Q: The target is a polyketide cyclase from Natrialbaceae: MSDDRPVAVTLENRLMSNGYYVTDYEETDGGIDLTYEAVSESETVTSHEVGVVVRTVLTIDDEREDWNPGRLEVTSTTTDGSVRGRWHVEASWFRELAGGLSSLEFSERVLETVRTPLEE

The starting nanobody, numbered sequentially, is: QVQLQESGGGLVQPGGSLRLSCAASGFTIQGKWMSWVRQAPGEGREWVSSIFSVFNFIYYADSVKGRFTIARDNVKNTLYLLMDSLKSDDTAVYYCARGLFDPTLAKSWGQGTQVTVSS

Predicted complex (target, then binder):
Amino acid sequence: MSDDRPVAVTLENRLMSNGYYVTDYEETDGGIDLTYEAVSESETVTSHEVGVVVRTVLTIDDEREDWNPGRLEVTSTTTDGSVRGRWHVEASWFRELAGGLSSLEFSERVLETVRTPLEE
Amino acid sequence: QVQLQESGGGLVQPGGSLRLSCAASGFTIQGKWMSWVRQAPGEGREWVSSIFSVFNFIYYADSVKGRFTIARDNVKNTLYLLMDSLKSDDTAVYYCARGLFDPTLAKSWGQGTQVTVSS
């Protein structure tokens, strides 16, 4: 039975299936502030996990006619709470992707926002 | 208004190659899951390959790994399946689909293109 579950529930369930456990989720000004923990050998966020989160958001957008992503802010942590990195996607970049911005250009923009702890 | 149109099928000898195309209209393939699925006579639909172009996620069924290559051209809004080293077991109608790995949940299907591998 398909009803309109909150995006937060769908996102959390799908990220959990990929090993990313949401610990904080907040909607502000049409955007999402997301924090998740990862069990990973890497002490810093990887391009693969950035891709998984972005893919998940875009897939939800494709499935739901009544929802589009806004600005996405993401923090990744270790299981003990240390920050692995932060990154974001501007709301306009999602719209530009739909309007013909290449997947390569979109991905490069997102990866350029990645900031990781220097000591780590 | 969403339409998918496959082409490029045909008769080929074992060991041969084919390139299938799927022209999409009514939506853009960029940023969406796109898949190839096939159906042999008297069998259910079998997932072959999927691509998500953003961050370049590509997956293949074990039966085609190393022989088939999924690709897309976002400017032409077209999905491709490059098939090499074809075997008789690859004989099927090939469909492109908008959606994830599960062919029962695909949002849209093309009309299909017949691939026949025969000696």

All structures and binding outcomes here are computed, with nothing measured at the bench.

How does F52M in CDR2 fare?

A: It ranks worse than the start, which remains the reference, meaning the best design so far. Binder Phe52 rests against target Arg55 and Leu58, whereas the methionine candidate has no reliable pose. A flexible chain may cover that surface less well than a flat ring.

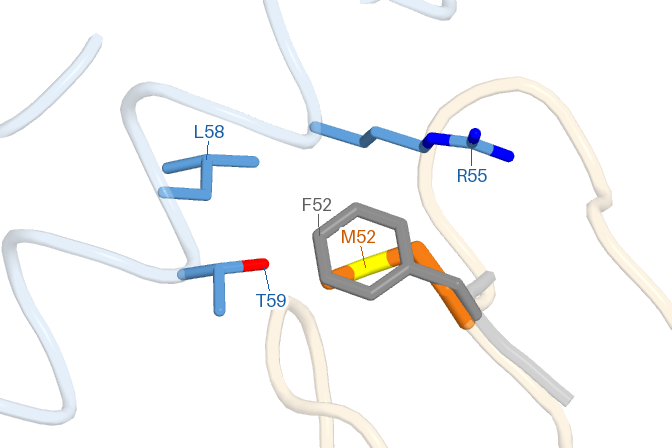
F52M is shown with the old side chain in gray, the new one in orange, and target Arg55, Leu58 and Thr59 in blue. The close-ups each come from a single predicted structure, whose polar contacts are dashed; the text follows the consensus of the predictions, so the two can differ.

Q: What about L100Y in CDR3?

A: Predicted binding is essentially unchanged, so the reference stays. Neither leucine nor tyrosine makes lasting contact with the target here. Elsewhere, binder Phe55 loses its backbone hydrogen bond to target Ser107, at no evident cost.

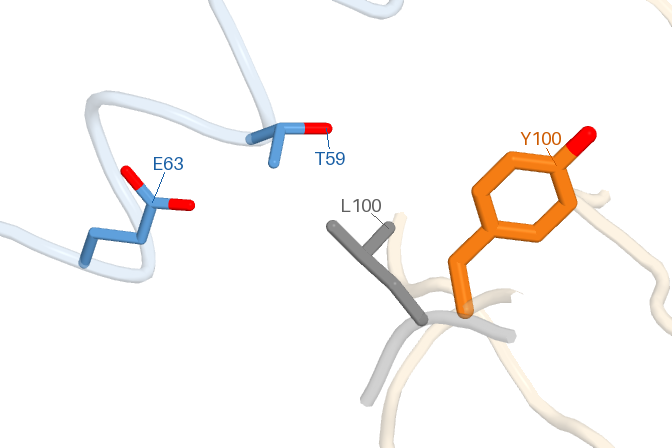
L100Y is shown with target Thr59 and Glu63.

Q: And S53D in CDR2?

A: Predicted binding is improved, and this candidate becomes the reference. Serine and aspartate both hydrogen-bond to target Ser103, so the contacts alone don't explain the gain. The charged carboxylate may be the better acceptor.

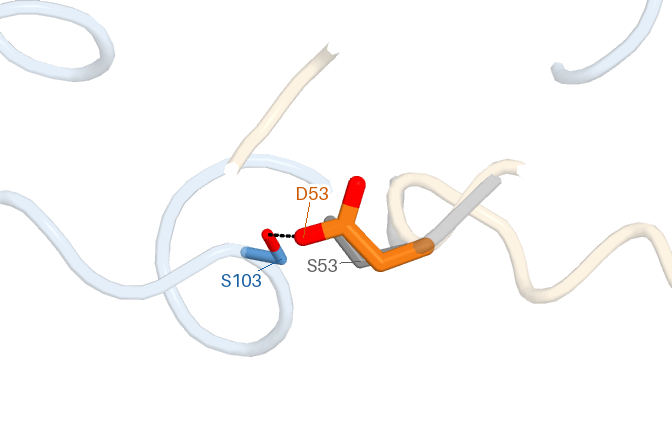
S53D appears beside target Ser103.

Q: What does F52G do?

A: It scores far below the reference. Glycine removes the side chain that lies against target Arg55 and Leu58, and no dependable pose emerges. It probably leaves a gap and loosens CDR2.

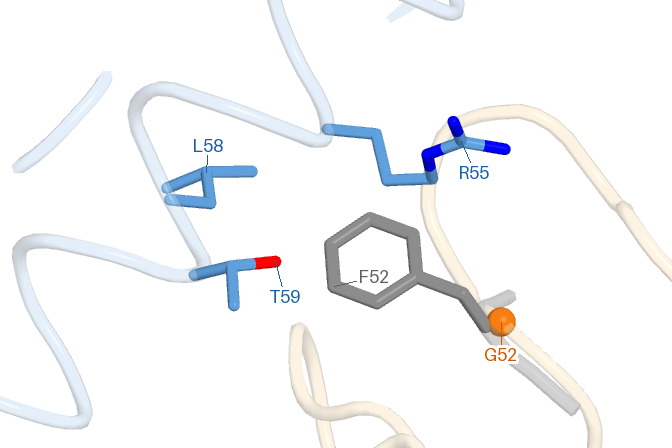
F52G is overlaid on the earlier pose, with target Arg55, Leu58 and Thr59.

Q: How does Q30K/D53T/R98N compare?

A: It brings a large predicted loss. In the reference, binder Gln30 in CDR1 hydrogen-bonds to the backbone of target Leu97, Leu101 and Ser103. Binder Asp53 also bonds to target Ser103, and Arg98 in CDR3 forms a salt bridge with target Asp62. Asparagine cannot supply that charge, but the candidate's placement is uncertain and no single swap can be blamed.

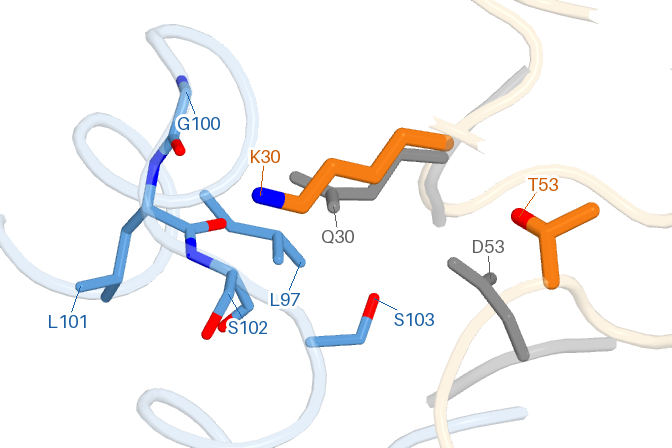
Q30K/D53T is overlaid on the earlier pose, near target Leu97, Leu101 and Ser103.

Q: What happens with W33H in CDR1?

A: Predicted binding is sharply reduced. Binder Trp33 presses against target Arg55 and Thr59 and hydrogen-bonds to the latter. Histidine keeps only the Arg55 contact, suggesting that its smaller ring cannot span both helix residues.

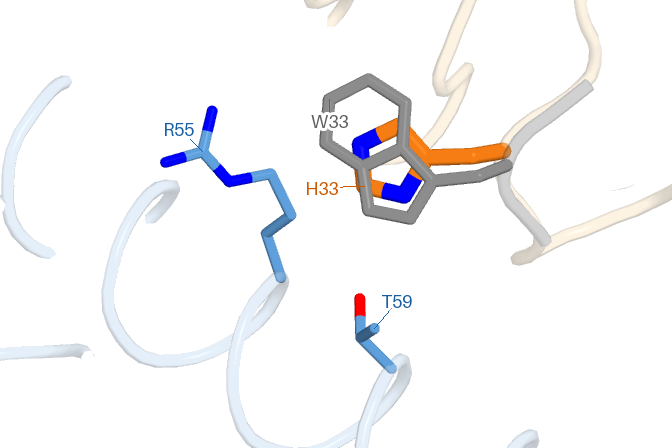
W33H is shown with target Arg55 and Thr59.

Q: Where does K32H/D53N/F55N land?

A: Far below the reference, with no trustworthy pose. Beforehand, binder Lys32 touches target Asp62 and binder Asp53 bonds to target Ser103, while binder Phe55 nestles among target Val50, Gly51, Val54, Ser107 and Leu111. A small polar amide seems ill suited to that mostly nonpolar patch, though the other swaps may contribute.

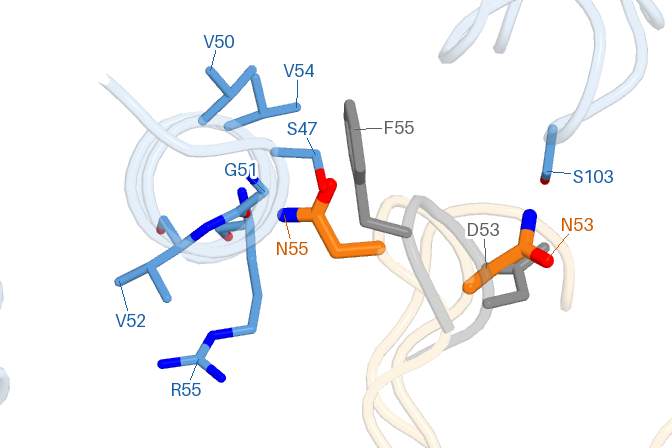
D53N/F55N is overlaid on the earlier pose, with target Val50, Gly51, Val54 and Ser103.

Q: What about F57T in CDR2?

A: It is predicted to impair binding severely. Binder Phe57 covers target Gly51, Val52 and Arg55, and the threonine candidate cannot be placed with confidence. A glycine leaves a helix surface open to a broad ring, and threonine is probably too short to substitute.

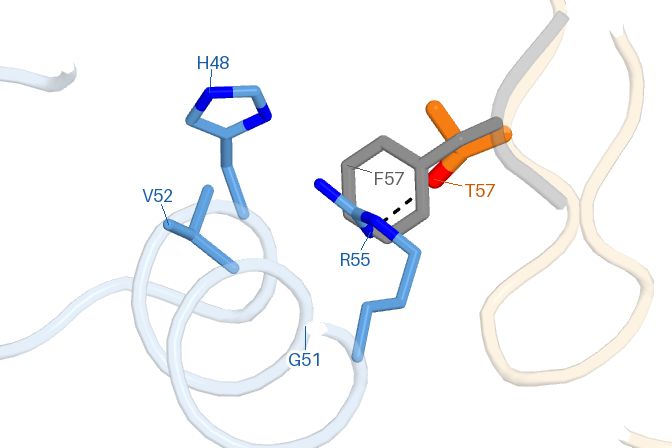
F57T is shown with target His48, Gly51, Val52 and Arg55.

Q: And F52L/V54Y/F57Q, all in CDR2?

A: That candidate ranks far worse, and its pose is unresolved. Binder Val54 normally sits against target Leu58, Leu97 and Phe106, where tyrosine may be too bulky. The two binder rings touching target Arg55 also disappear, so the effects can't be separated.

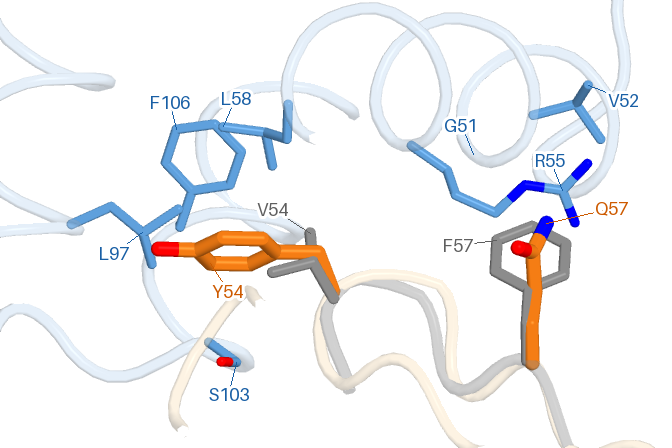
V54Y/F57Q is overlaid on the earlier pose, with target Gly51, Arg55, Leu58, Leu97 and Phe106.

Q: How does F52Y/F57R/R98T do?

A: Predicted binding is greatly reduced, with no reliable pose. The swaps add a hydroxyl to the ring beside target Leu58, put a positive charge near target Arg55 and remove a salt-bridge partner of target Asp62. Any of these could hurt.

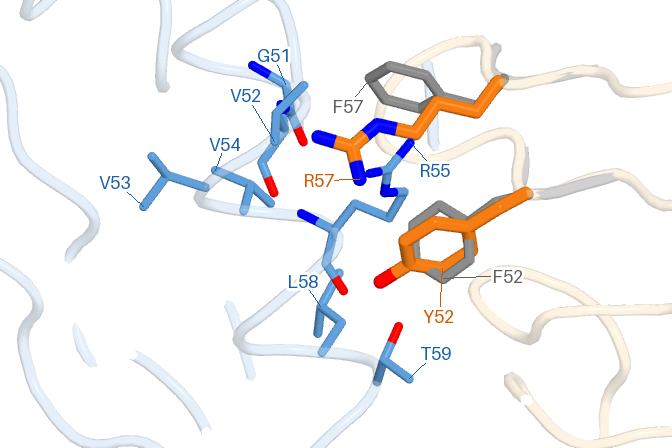
F52Y/F57R is overlaid on the earlier pose, with target Gly51, Val52, Arg55 and Leu58.

Q: What comes of V54W?

A: A large predicted loss. Valine fits against target Leu58, Leu97 and Phe106, but the tryptophan candidate finds no convincing placement. Both side chains are hydrophobic, so size is the likely problem.

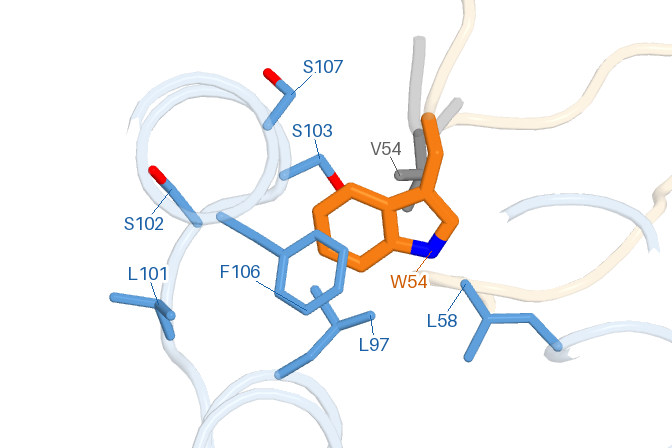
V54W is overlaid on the earlier pose, with target Leu58, Leu97 and Phe106.

Q: What about Q30N/G31A/F101P?

A: It scores above the reference and replaces it. In CDR1, Asn30 hydrogen-bonds to target Ser103 and the Leu97 backbone, but lacks glutamine's packing and its bond to target Leu101. Binder Gly31 only grazes target Leu58, whereas Ala31 settles against target Leu97. Position 101 in CDR3 has no lasting contact before or after. The added methyl group is a plausible contributor, but it isn't tested alone.

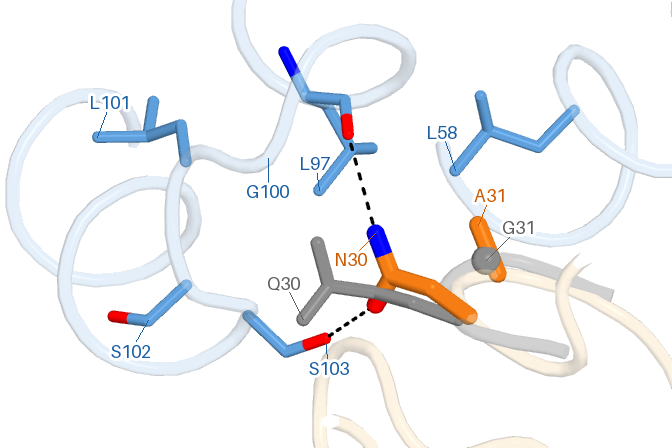
Q30N/G31A is shown with target Leu58, Leu97, Leu101 and Ser103.

Q: And N30Q, which puts glutamine back?

A: It ranks better and is carried forward as the reference. Binder Gln30 again bonds to the backbone of target Leu97, Leu101 and Ser103, and it lies against target Leu97, Ser102 and Ser103. Its extra methylene apparently gives the amide the reach it needs. The preceding gain therefore seems to come from G31A, F101P or both.

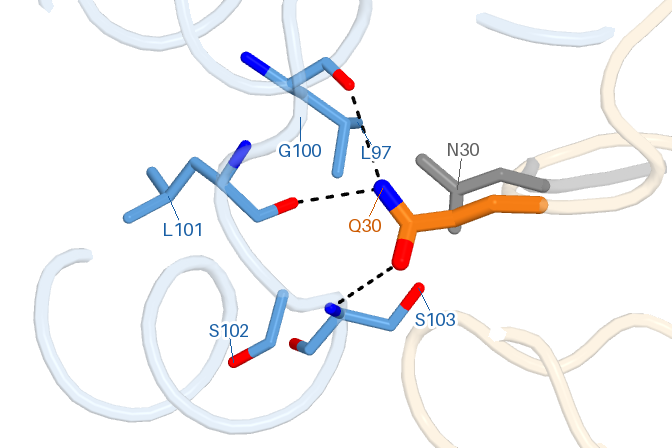
N30Q is shown with target Leu97, Leu101, Ser102 and Ser103.

Q: How does F57T fare on this reference?

A: It ranks far worse here too. Binder Phe57 now spans target His48, Gly51, Val52 and Arg55, while threonine reaches only Arg55, touching it and forming a hydrogen bond. Binder Tyr59 loses its own bond to that arginine, and binder Val54 gains contact with target Ser103. The new contacts apparently cannot make up for the ring.

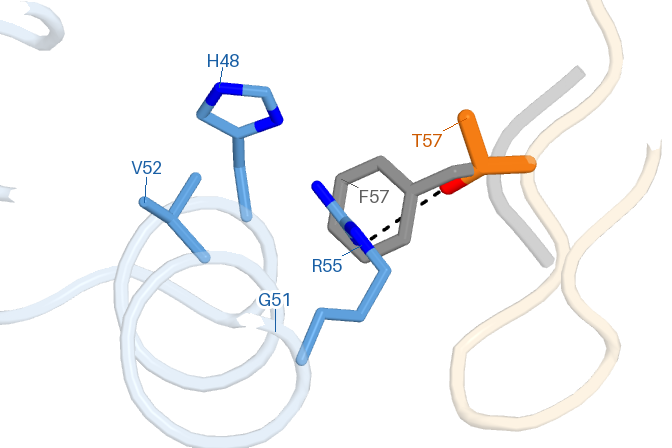
F57T appears beside target His48, Gly51, Val52 and Arg55.

Q: What does K32E/F57A/Y59E give?

A: Predicted binding is strongly reduced, and the pose is uncertain. Binder Glu32 may repel target Asp62, which the lysine touches, and Ala57 lacks the ring that covers the helix. Binder Glu59 could in principle pair with target Arg55, tyrosine's hydrogen-bond partner, but this combination shows no benefit.

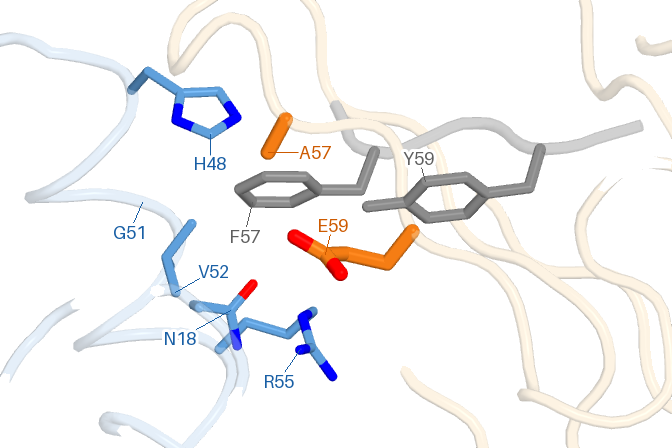
F57A/Y59E is shown with target His48, Gly51, Val52 and Arg55.

Q: And V54W on the current reference?

A: Again it scores far below, without a dependable pose. That supports the idea that the space among target Leu58, Leu97 and Phe106 suits valine but cannot hold an indole.

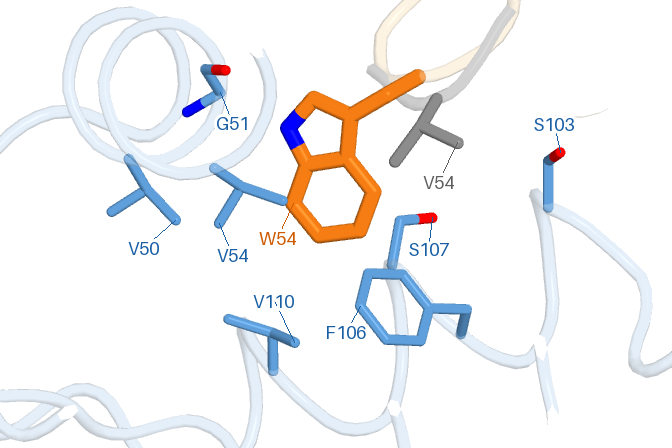
V54W is shown with target Val54, Ser103, Phe106 and Ser107.

Q: How about Q30S/F52D/Y59Q?

A: It is predicted to impair binding greatly, and its contacts can't be assigned. Serine is probably too short for the backbone bonds of binder Gln30, aspartate replaces a ring with a charge beside target Leu58, and glutamine may not keep tyrosine's bond to target Arg55. Their individual shares are unknown.

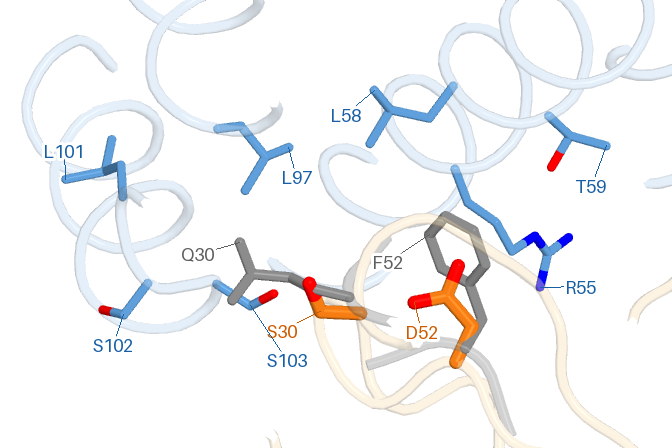
Q30S/F52D is overlaid on the earlier pose, with target Arg55, Leu58, Leu97 and Ser103.

Q: What happens with G99L/P103A/L105D in CDR3?

A: It ranks about level, so the reference is kept. None of these positions steadily engages the target, before or after. Binder Gln30 stops packing against target Ser103, with little apparent effect.

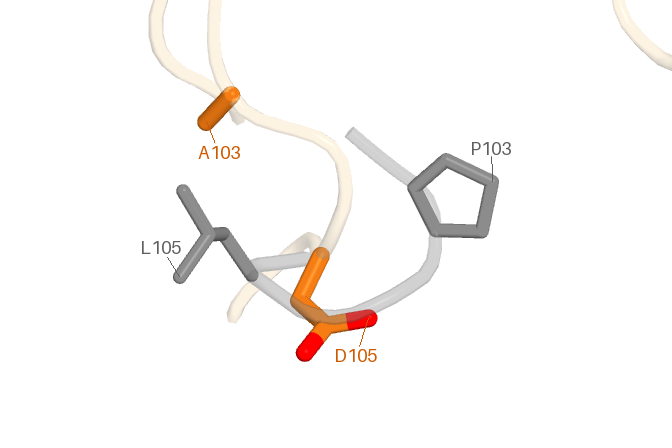
P103A/L105D is shown with no target residue near enough to draw.

Q: Which candidate comes out on top overall?

A: The one carrying G31A/S53D/F101P, which ranks far better than the start and has a confidently predicted interface: QVQLQESGGGLVQPGGSLRLSCAASGFTIQAKWMSWVRQAPGEGREWVSSIFDVFNFIYYADSVKGRFTIARDNVKNTLYLLMDSLKSDDTAVYYCARGLPDPTLAKSWGQGTQVTVSS

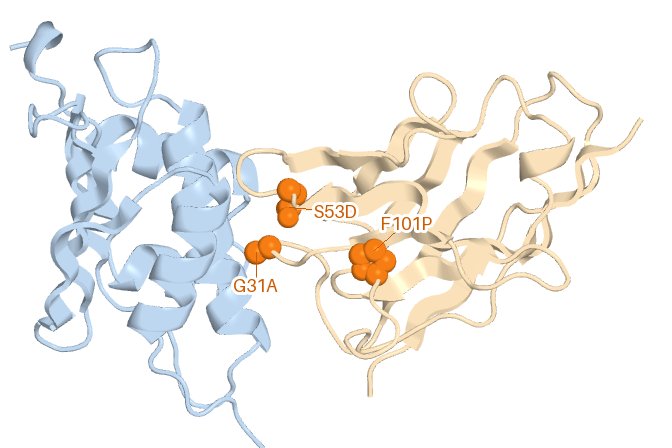
The whole complex shows the target in pale blue, the binder in pale orange and the side chains that differ from the start as orange spheres.

Q: So what does this target want from a binder?

A: The predictions favor aromatic side chains along the target helix bearing Gly51, Arg55 and Thr59, supplied by binder Trp33, Phe52 and Phe57. Binder Phe55 fills a neighboring nonpolar patch, though it is never swapped alone. Near target Leu97, they favor compact hydrophobic residues: valine at binder position 54 and possibly alanine at 31.

Among polar contacts, they prefer binder Gln30 for reaching the target backbone and binder Asp53 for target Ser103. The modelled interface also pairs binder Tyr59 with target Arg55, and sets binder Lys32, Arg98 and Lys107 around target Asp62.

They argue against shrinking the aromatic residues, putting tryptophan at binder position 54, or replacing several of these contact residues together. Swaps at CDR3 positions 99, 100, 103 and 105 appear tolerated but bring no predicted gain.